Scientist: An arginine projects from a loop of our target, a cupin type-1 domain-containing protein from unclassified Nitrososphaerota, and a nanobody is modelled against it.

Target sequence: MAGRGASQRARPEYFTGRVRLVEAARAGRGEATRVFDVRFYAGARTKLHSHTGPQVLVATAGSGSLVTYRRAGSRIVRVSRTRLSPGTAAYIPAGQLHTHGSTSAARMFSHIAVNLPARAGRESEAAWYDSDLSTYATRI

Starting nanobody: QVQLVESGGGLVQPGGRLRLSCAASGFTLPIDSMQWYRQSPGTERELVAAINLEIGRTDYGDSVKGRFTISRDNAKTTVYLEMNSLKPEDTATYYCSALVFDKEYWGRGTQVTVSS

A model of the two together, with the target as the first chain:
């Protein structure tokens, strides 16, 4: 697969714990789909966020979860939790508040992320919230 | 040079308490998590407890939830396992492990025996 980038440690303002990601594929000029190979170590997770385009996660190794949320006034409430085991896929609609990552401090989790184009064919962008994913995201 | 040293094992009566310690030394990269596993003869190792050292998230095996607590001393790079309400079924060799990325490091173990 042409376009696979170097592995790098994910930025700590977006993740809790150690995460590595590599861009596994990028669409050509004028196309906005991006594909990442993401590895969550030892219970690591994303912080609370949403994307302007849809996202597909395909679990490849280990044990993970996808947790979704909705706004309820000034609070964020948990709506669902889906186990991610190798071979499972999850579709995250544009605008859906969520977290995902490893389910255990003793285990890693990896997945492919396909970031589909946002409205008008623009690249998907993330909106991140300053929250601790282990407890805060399930409360706000 | 990497070393994990367990201590605190011993013989205890049912219902008793023990505290295990694991001291990590020689690591040149940050440790992601530390764990306690146990194994009885003829069985596979099973997870007892784990803690992510950066975020403090803990996990426990089902058979020890509510009785065992894992904790950490950042100043010494040491983790502890507080074991309460011990049962004969908790008899095992207890091993400390550490994860740096996907690489596992193991201690030599300490014996815990629970018998009347």
């Amino acid at each position: 697969m042409a376009g696979r980038g170097a592995s790098q440690r994910a930025r700590p303002e977006y993740f809790t714990g150690r995460v590595r990601l590599v861009e596994a594929a990028r669409a050509g000029r004028g196309e906005a789909t991006r594909v990442f190979d993401v590895r969550f170590y030892a219970g690591a997770r994303t912080k609370l966020h949403s994307h302007t385009g849809p996202q597909v996660l395909v679990a490849t190794a280990g044990s993970g979860s996808l947790v979704t949320y909705r706004r309820a006034g000034s609070r964020i409430v948990r709506v669902s939790r889906t186990r991610l085991s190798p071979g499972t896929a999850a579709y995250i609609p544009a605008g859906q508040l969520h977290t995902h990552g490893s389910t255990s401090a003793a285990r890693m989790f990896s997945h492919i992320a396909v970031n589909l184009p946002a409205r008008a064919g623009r690249e998907s962008e993330a909106a991140w919230y300053d929250s601790d994913l282990s407890t805060y995201a399930t409360r706000i | 040079q990497v070393q994990l040293v367990e201590s605190g094992g011993g013989l205890v009566q049912p219902g008793g308490r023990l505290r295990l310690s694991c001291a990590a030394s020689g690591f040149t990269l940050p440790i992601d998590s530390m764990q306690w596993y146990r194994q009885s003869p003829g069985t596979e190792r099973e997870l007892v407890a784990a803690i992510n050292l950066e975020i403090g998230r803990t996990d426990y095996g089902d058979s020890v939830k509510g009785r065992f607590t894992i904790s950490r001393d950042n100043a010494k790079t040491t983790v502890y396992l507080e074991m309460n309400s011990l049962k004969p079924e908790d008899t095992a060799t207890y091993y400390c492990s550490a994860l740096v990325f996907d690489k596992e490091y193991w201690g030599r173990g300490t014996q815990v025996t629970v018998s009347s």

How do they meet?

Colleague: Every structure and outcome here is computed, not measured. Numbering sequentially along each chain, rather than by an antibody scheme, that arginine is target R18. It forms a salt bridge with binder D32, hydrogen-bonds to the backbone of binder P30 and lies against binder F101. Elsewhere, binder S33, Q35, L47, A50 and D59 gather around the target loop carrying A105 and A106.

Scientist: In CDR2, D59 rests on target S104 and hydrogen-bonds to the A105 backbone, while D102 in CDR3 grazes target R39 and Y41. With D59->F + D102->N, would the complex be more or less stable?

Colleague: Far less stable, by prediction. No reliable binding arrangement emerges. A bulky phenylalanine may crowd the target loop, though the two mutations aren't separated.

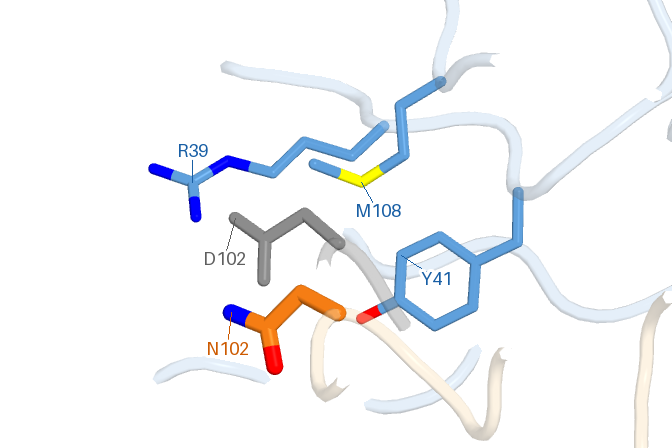
D102->N beside target R39, Y41 and M108, with the old side chain gray, the new one orange and target residues blue. These views use one predicted model apiece and draw its polar contacts as dashes; the description keeps to bonds found in a majority of the models.

Scientist: P30 in CDR1 has that backbone bond to target R18, and N52 in CDR2 hydrogen-bonds to the backbone of target A42. Does P30->S + N52->A leave binding better or worse?

Colleague: Better in the model, so this becomes the baseline. S30 keeps the backbone bond and adds a side-chain bond to target R18, while A52 sits against target A42. Binder Q35 gains a bond to the target's A106 backbone, and binder R57 loses one to target T103. Both the added hydroxyl and a closer fit could contribute.

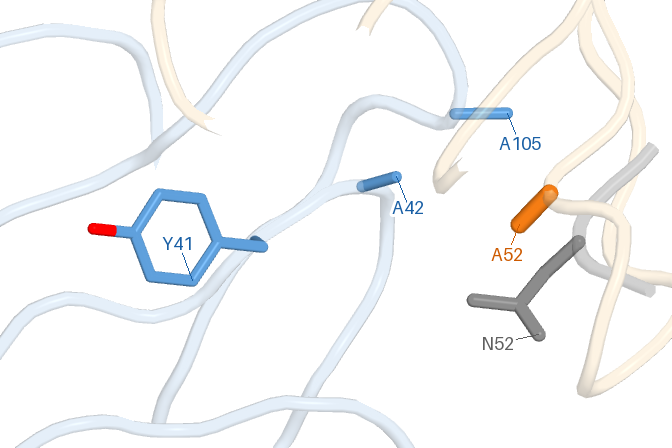
N52->A with target Y41, A42 and A105.

Scientist: S33 in CDR1 hydrogen-bonds to the backbone of target A105, and A50 in CDR2 nestles against target A105 and A106. How does S33->Y + A50->T stack up against the baseline?

Colleague: Far behind it in predicted binding. The model can't place this mutant with confidence. Both side chains grow, probably taking space the target loop needs.

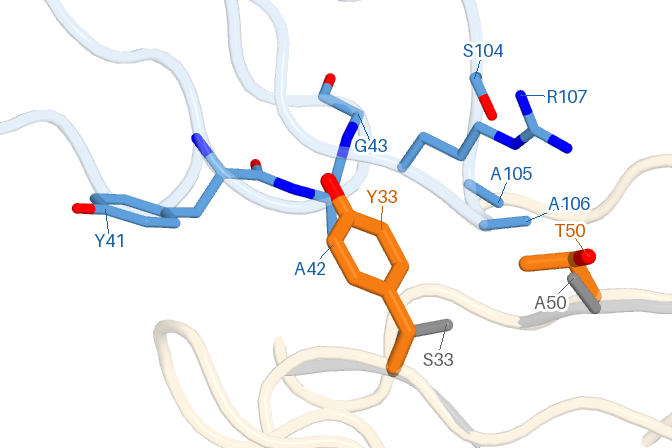
S33->Y + A50->T laid onto the earlier pose, with target S104, A105 and A106.

Scientist: I55 in CDR2 leans on target T16 and G43. If we make I55->S, do we lose affinity?

Colleague: No, we're predicted to gain it, and the mutation is carried forward. S55 only brushes target T16, and binder R57 loses its hydrogen bond and packing with target G43. Those losses don't explain the improvement.

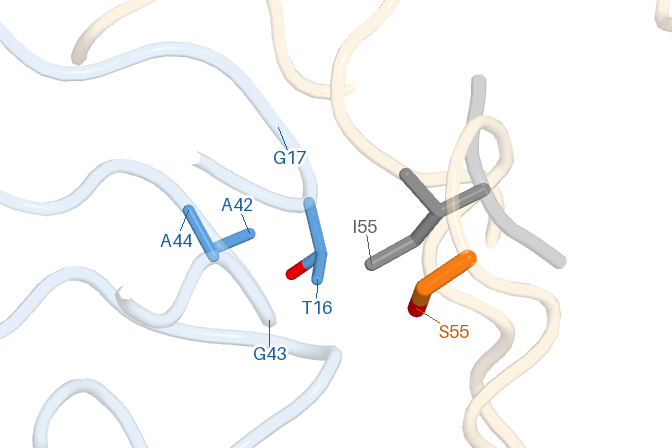
I55->S with target T16, G17 and G43.

Scientist: Q35 in CDR1 lies against target A106, and T58 in CDR2 skims target A105. Imagine a mutant differing only by Q35->F + T58->Q. How would its affinity compare?

Colleague: Its computed affinity is lower. F35 still meets target A106, but Q58 has no lasting contact, and binder A50 comes away from target A105 and A106. The ring may be wedging that loop out.

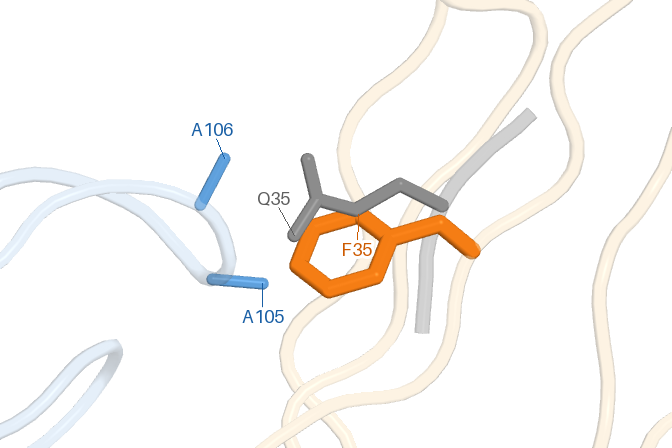
Q35->F with target A105 and A106.

Scientist: In CDR3, F101 contacts target R18, R20 and Y41. L99 grazes target A42 and A106, and D102 grazes target Y41 and M108. Describe how L99->E + F101->Y + D102->V binds.

Colleague: Much more weakly than the baseline, the prediction says, and with no trustworthy pose. Placing a charge near two target alanines could be costly, but any of the three mutations might contribute.

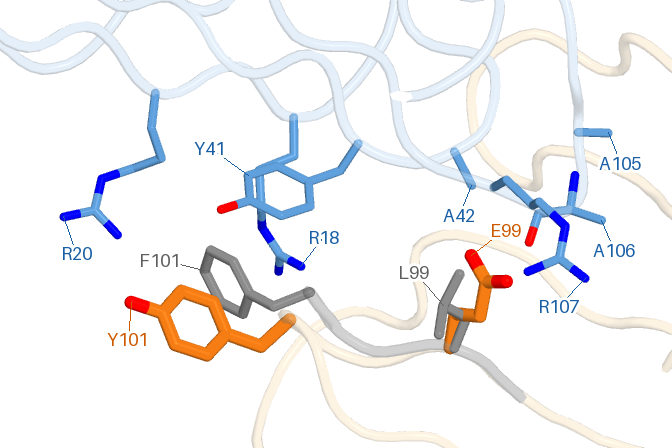
L99->E + F101->Y laid onto the earlier pose, with target R18, Y41, A42 and A106.

Scientist: D32 in CDR1 makes the salt bridge to target R18, and E54 in CDR2 rests on target G17. Would D32->G + E54->K make the complex more or less stable?

Colleague: Much less stable, as modelled. The nanobody docks differently, with G32 just reaching target S134 and K54 finding no regular partner. Removing two acids and adding a base probably suits the surface around target R18 poorly.

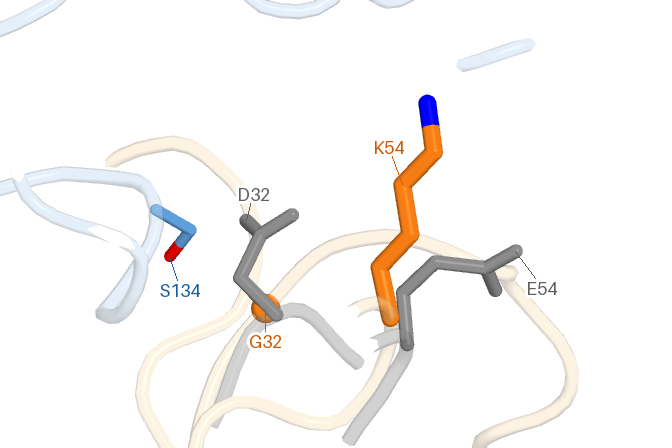
D32->G + E54->K with target S134, the old binder laid onto the new pose.

Scientist: Binder L99 only brushes target A42 and A106. Tell me whether L99->M leaves binding better or worse.

Colleague: Neither; predicted binding is about equal, so leucine stays. M99 skims target A106, and binder R57 gains a hydrogen bond to the target's S102 backbone. A similarly sized hydrophobic residue seems to serve as well.

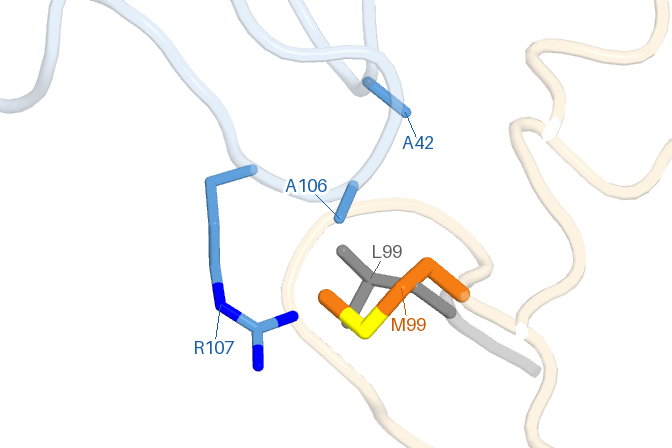
L99->M with target A42, A106 and R107.

Scientist: Take that leucine together with binder F101, whose ring meets target R18, R20 and Y41. Where does L99->V + F101->P stand against the baseline?

Colleague: Far behind on computed binding. V99 makes no consistent contact and P101 retains only target R18, although binder D32 now meets target Y41. Proline likely covers too little surface, and it may also distort CDR3.

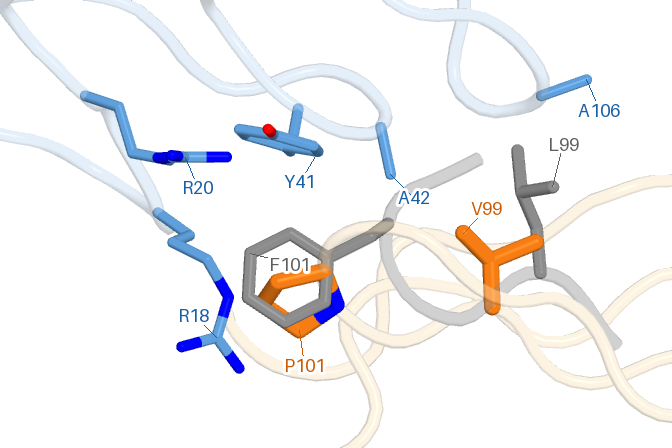
L99->V + F101->P with target R18, R20, Y41 and A106.

Scientist: Binder E54 sits on target G17, R57 lightly touches target T103 and A105, and F101 has the same partners as before. Does E54->A + R57->L + F101->Y cost us affinity?

Colleague: No, predicted affinity rises, and all three enter the baseline. A54 just grazes target T16 and G17, while L57 settles against target G43 and A105. Y101 lies against target R18 and Y41 and hydrogen-bonds to the arginine. Leucine plausibly suits that glycine and alanine surface, and tyrosine adds a polar group while keeping the ring, but no single mutation can take the credit.

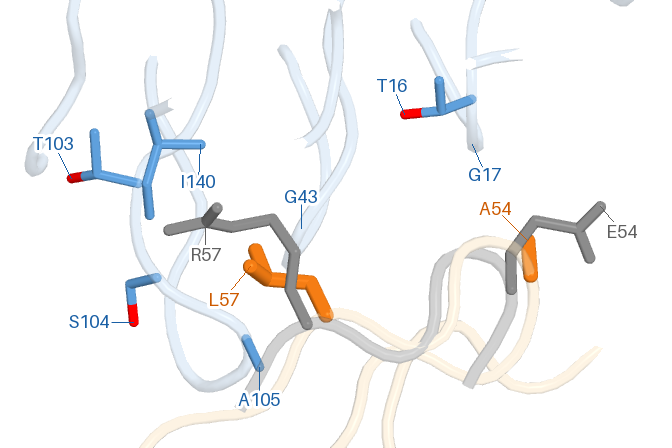
E54->A + R57->L with target T16, G17, G43 and A105.

Scientist: Binder D102 now forms a salt bridge with target R39, while T58 skims target A105. Suppose only T58->D + D102->S changes. How would affinity compare?

Colleague: It's expected to be comparable, and the baseline stands. D58 still skims target A105, and S102 trades the bridge for faint contact with target Y41 and M108. That bridge appears dispensable, perhaps because water competes for both charges.

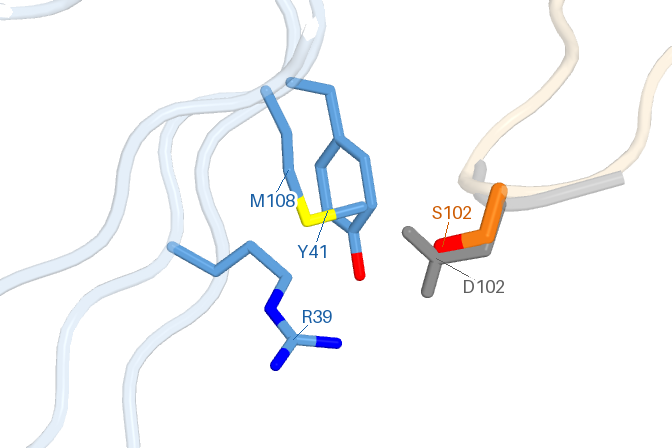
D102->S with target R39, Y41 and M108.

Scientist: Binder S30 bonds to target R18 through backbone and side chain, and A52 now lightly touches target A42, G43 and A105. How does the reversal S30->P + A52->N bind?

Colleague: Far more weakly in the model. N52 regains its bond to the target's A42 backbone, but P30 keeps only the backbone bond to target R18. The restored bond apparently can't offset losing the hydroxyl, enlarging position 52, or both.

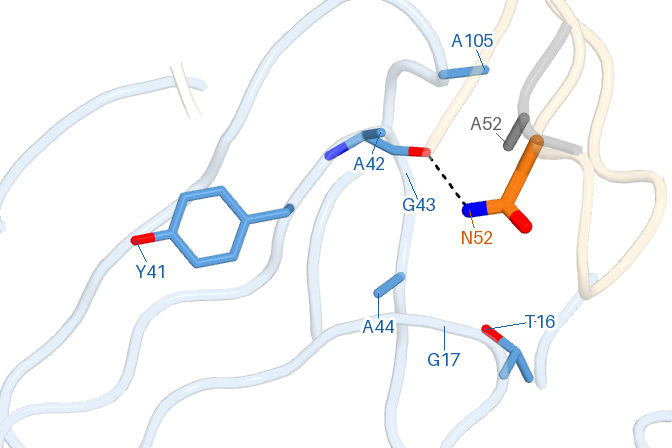
A52->N with target A42, G43 and A105.

Scientist: Binder Q35 meets target A106, and Y101 lies on target R18 and Y41, bonding to the former. With Q35->Y + Y101->Q, is the complex more or less stable?

Colleague: Predicted stability drops sharply. Y35 still meets target A106, Q101 keeps the packing without the hydrogen bond, and binder D32 picks up target Y41. Another ring at position 35 makes crowding plausible, though this pair alone can't establish it.

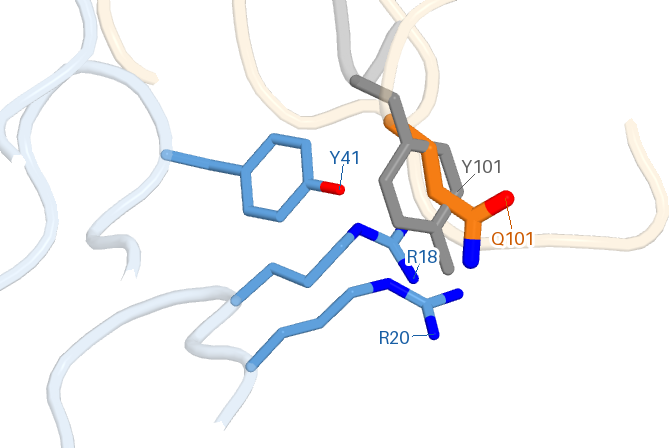
Y101->Q with target R18, R20 and Y41.

Scientist: Binder S30 holds target R18, D59 hydrogen-bonds to target S104, and L99 brushes target A42 and A106. Is binding better or worse with S30->G + D59->E + L99->N?

Colleague: Worse, by prediction. G30 retains only the backbone bond, and N99 grazes target A106. Yet E59 keeps target S104 and adds bonds to the A105 and A106 backbone, while binder D102 gains one to target Y41. Losing serine's hydroxyl or leucine's hydrophobic bulk may outweigh those additions.

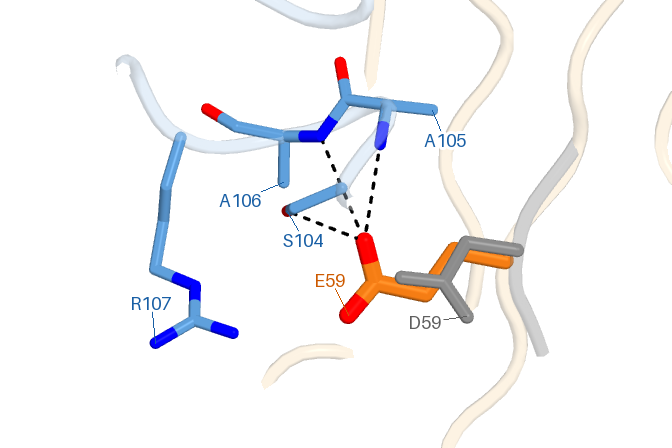
D59->E with target S104, A105 and A106.

Scientist: Binder S33 bonds to target A105, Q35 rests on target A106, and D102 pairs with target R39. How does S33->F + Q35->V + D102->E measure up?

Colleague: Its modelled binding falls far behind, and no dependable pose appears. As with the earlier tyrosine, I suspect a ring at position 33 obstructs the target loop, though neither mutant isolates it.

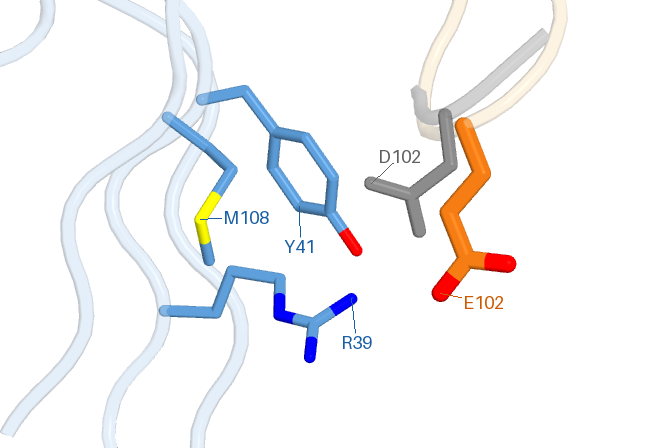
D102->E laid onto the earlier pose, with target R39, Y41 and M108.

Scientist: Binder S30 has its bonds to target R18, and A54 hardly reaches target T16 and G17. If we make S30->T + A54->P, do we lose affinity?

Colleague: No, computed affinity is kept, and the baseline is unchanged. T30 has only the backbone bond to target R18, while P54 presses against target G17. Either that packing compensates, or serine's extra bond matters little.

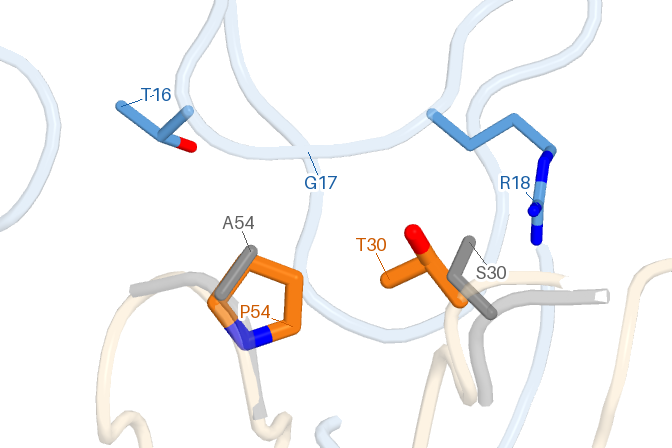
S30->T + A54->P with target T16, G17 and R18.

Scientist: I51 in CDR2 skims target A105, and binder Y101 engages target R18 and Y41. Picture the baseline with I51->Y + Y101->Q. How would affinity compare?

Colleague: Roughly unchanged in the prediction, so neither is adopted. Y51 remains marginal, and Q101 lies against both target residues without the hydrogen bond. Glutamine seems adequate here, which points toward Q35->Y as the trouble in the earlier pair.

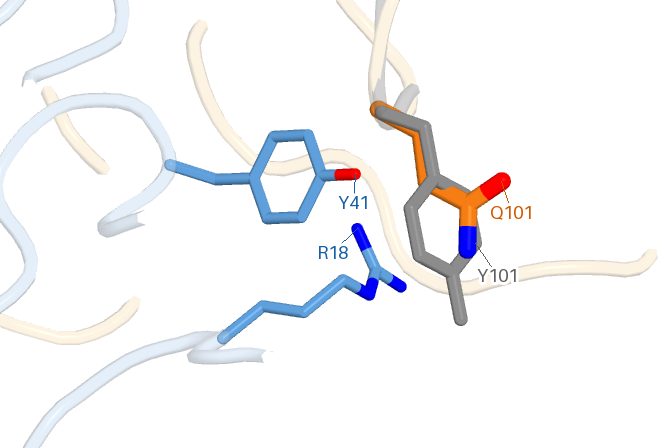
Y101->Q with target R18 and Y41.

Scientist: Binder I51 has that faint contact with target A105, and D59 bonds to target S104. Describe how I51->V + D59->G binds.

Colleague: About as the baseline does, according to the model, so the baseline stays. V51 and G59 both graze target A105, and the bond to target S104 disappears, while binder Y101 gains one to target R20. Position 59 seems to tolerate losing its side chain better than gaining a ring.

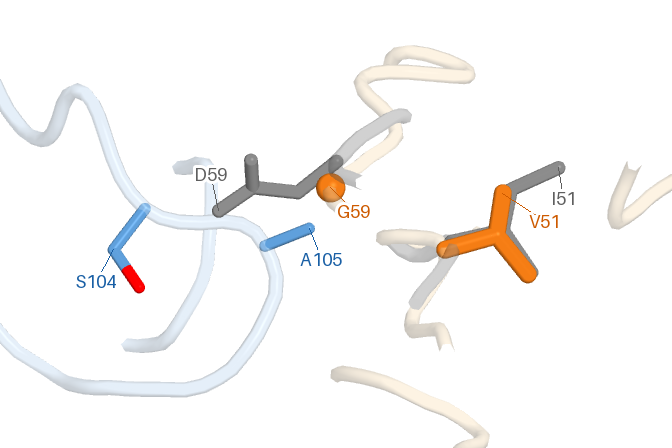
I51->V + D59->G with target S104 and A105.

Scientist: Which design comes out best overall?

Colleague: The one carrying P30->S + N52->A + E54->A + I55->S + R57->L + F101->Y. Its predicted binding is far better than the starting nanobody's, and its interface is modelled with confidence.

Final sequence: QVQLVESGGGLVQPGGRLRLSCAASGFTLSIDSMQWYRQSPGTERELVAAIALASGLTDYGDSVKGRFTISRDNAKTTVYLEMNSLKPEDTATYYCSALVYDKEYWGRGTQVTVSS

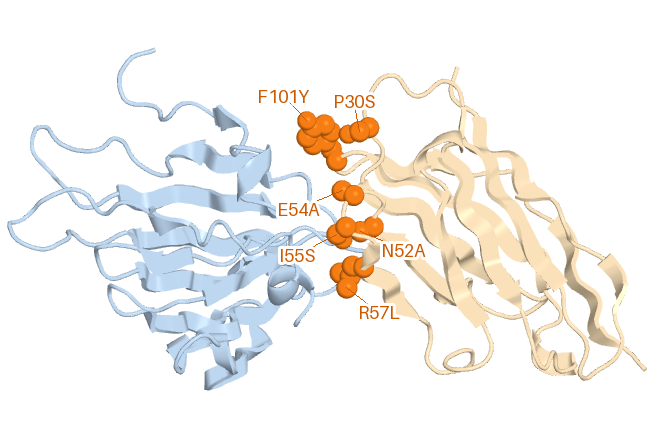
The whole final complex, with the target pale blue, the binder pale orange and side chains that differ from the start as orange spheres.

Scientist: So what does this target want from a binder?

Colleague: The predictions favor surrounding target R18 with an acid at binder position 32, a small polar residue at 30, and a side chain at 101 long enough to reach target Y41 too, such as tyrosine or glutamine.

Around target A105 and A106, they favor small binder residues S33 and A50, flanked by Q35 and framework L47. Near target A42 and G43, they favor a compact CDR2, with alanine at 52 and serine at 55, plus a hydrophobic leucine at 57. Position 99 does best as leucine or methionine, while the polar contacts of binder D59 and D102 look optional.

They argue against rings at 33, 35 or 59, proline at 101, polar residues at 99, and removing the acid at 32. Most of those warnings are inferred from combined mutations, but together they suggest that leaving room for the target's loops matters more than adding hydrogen bonds.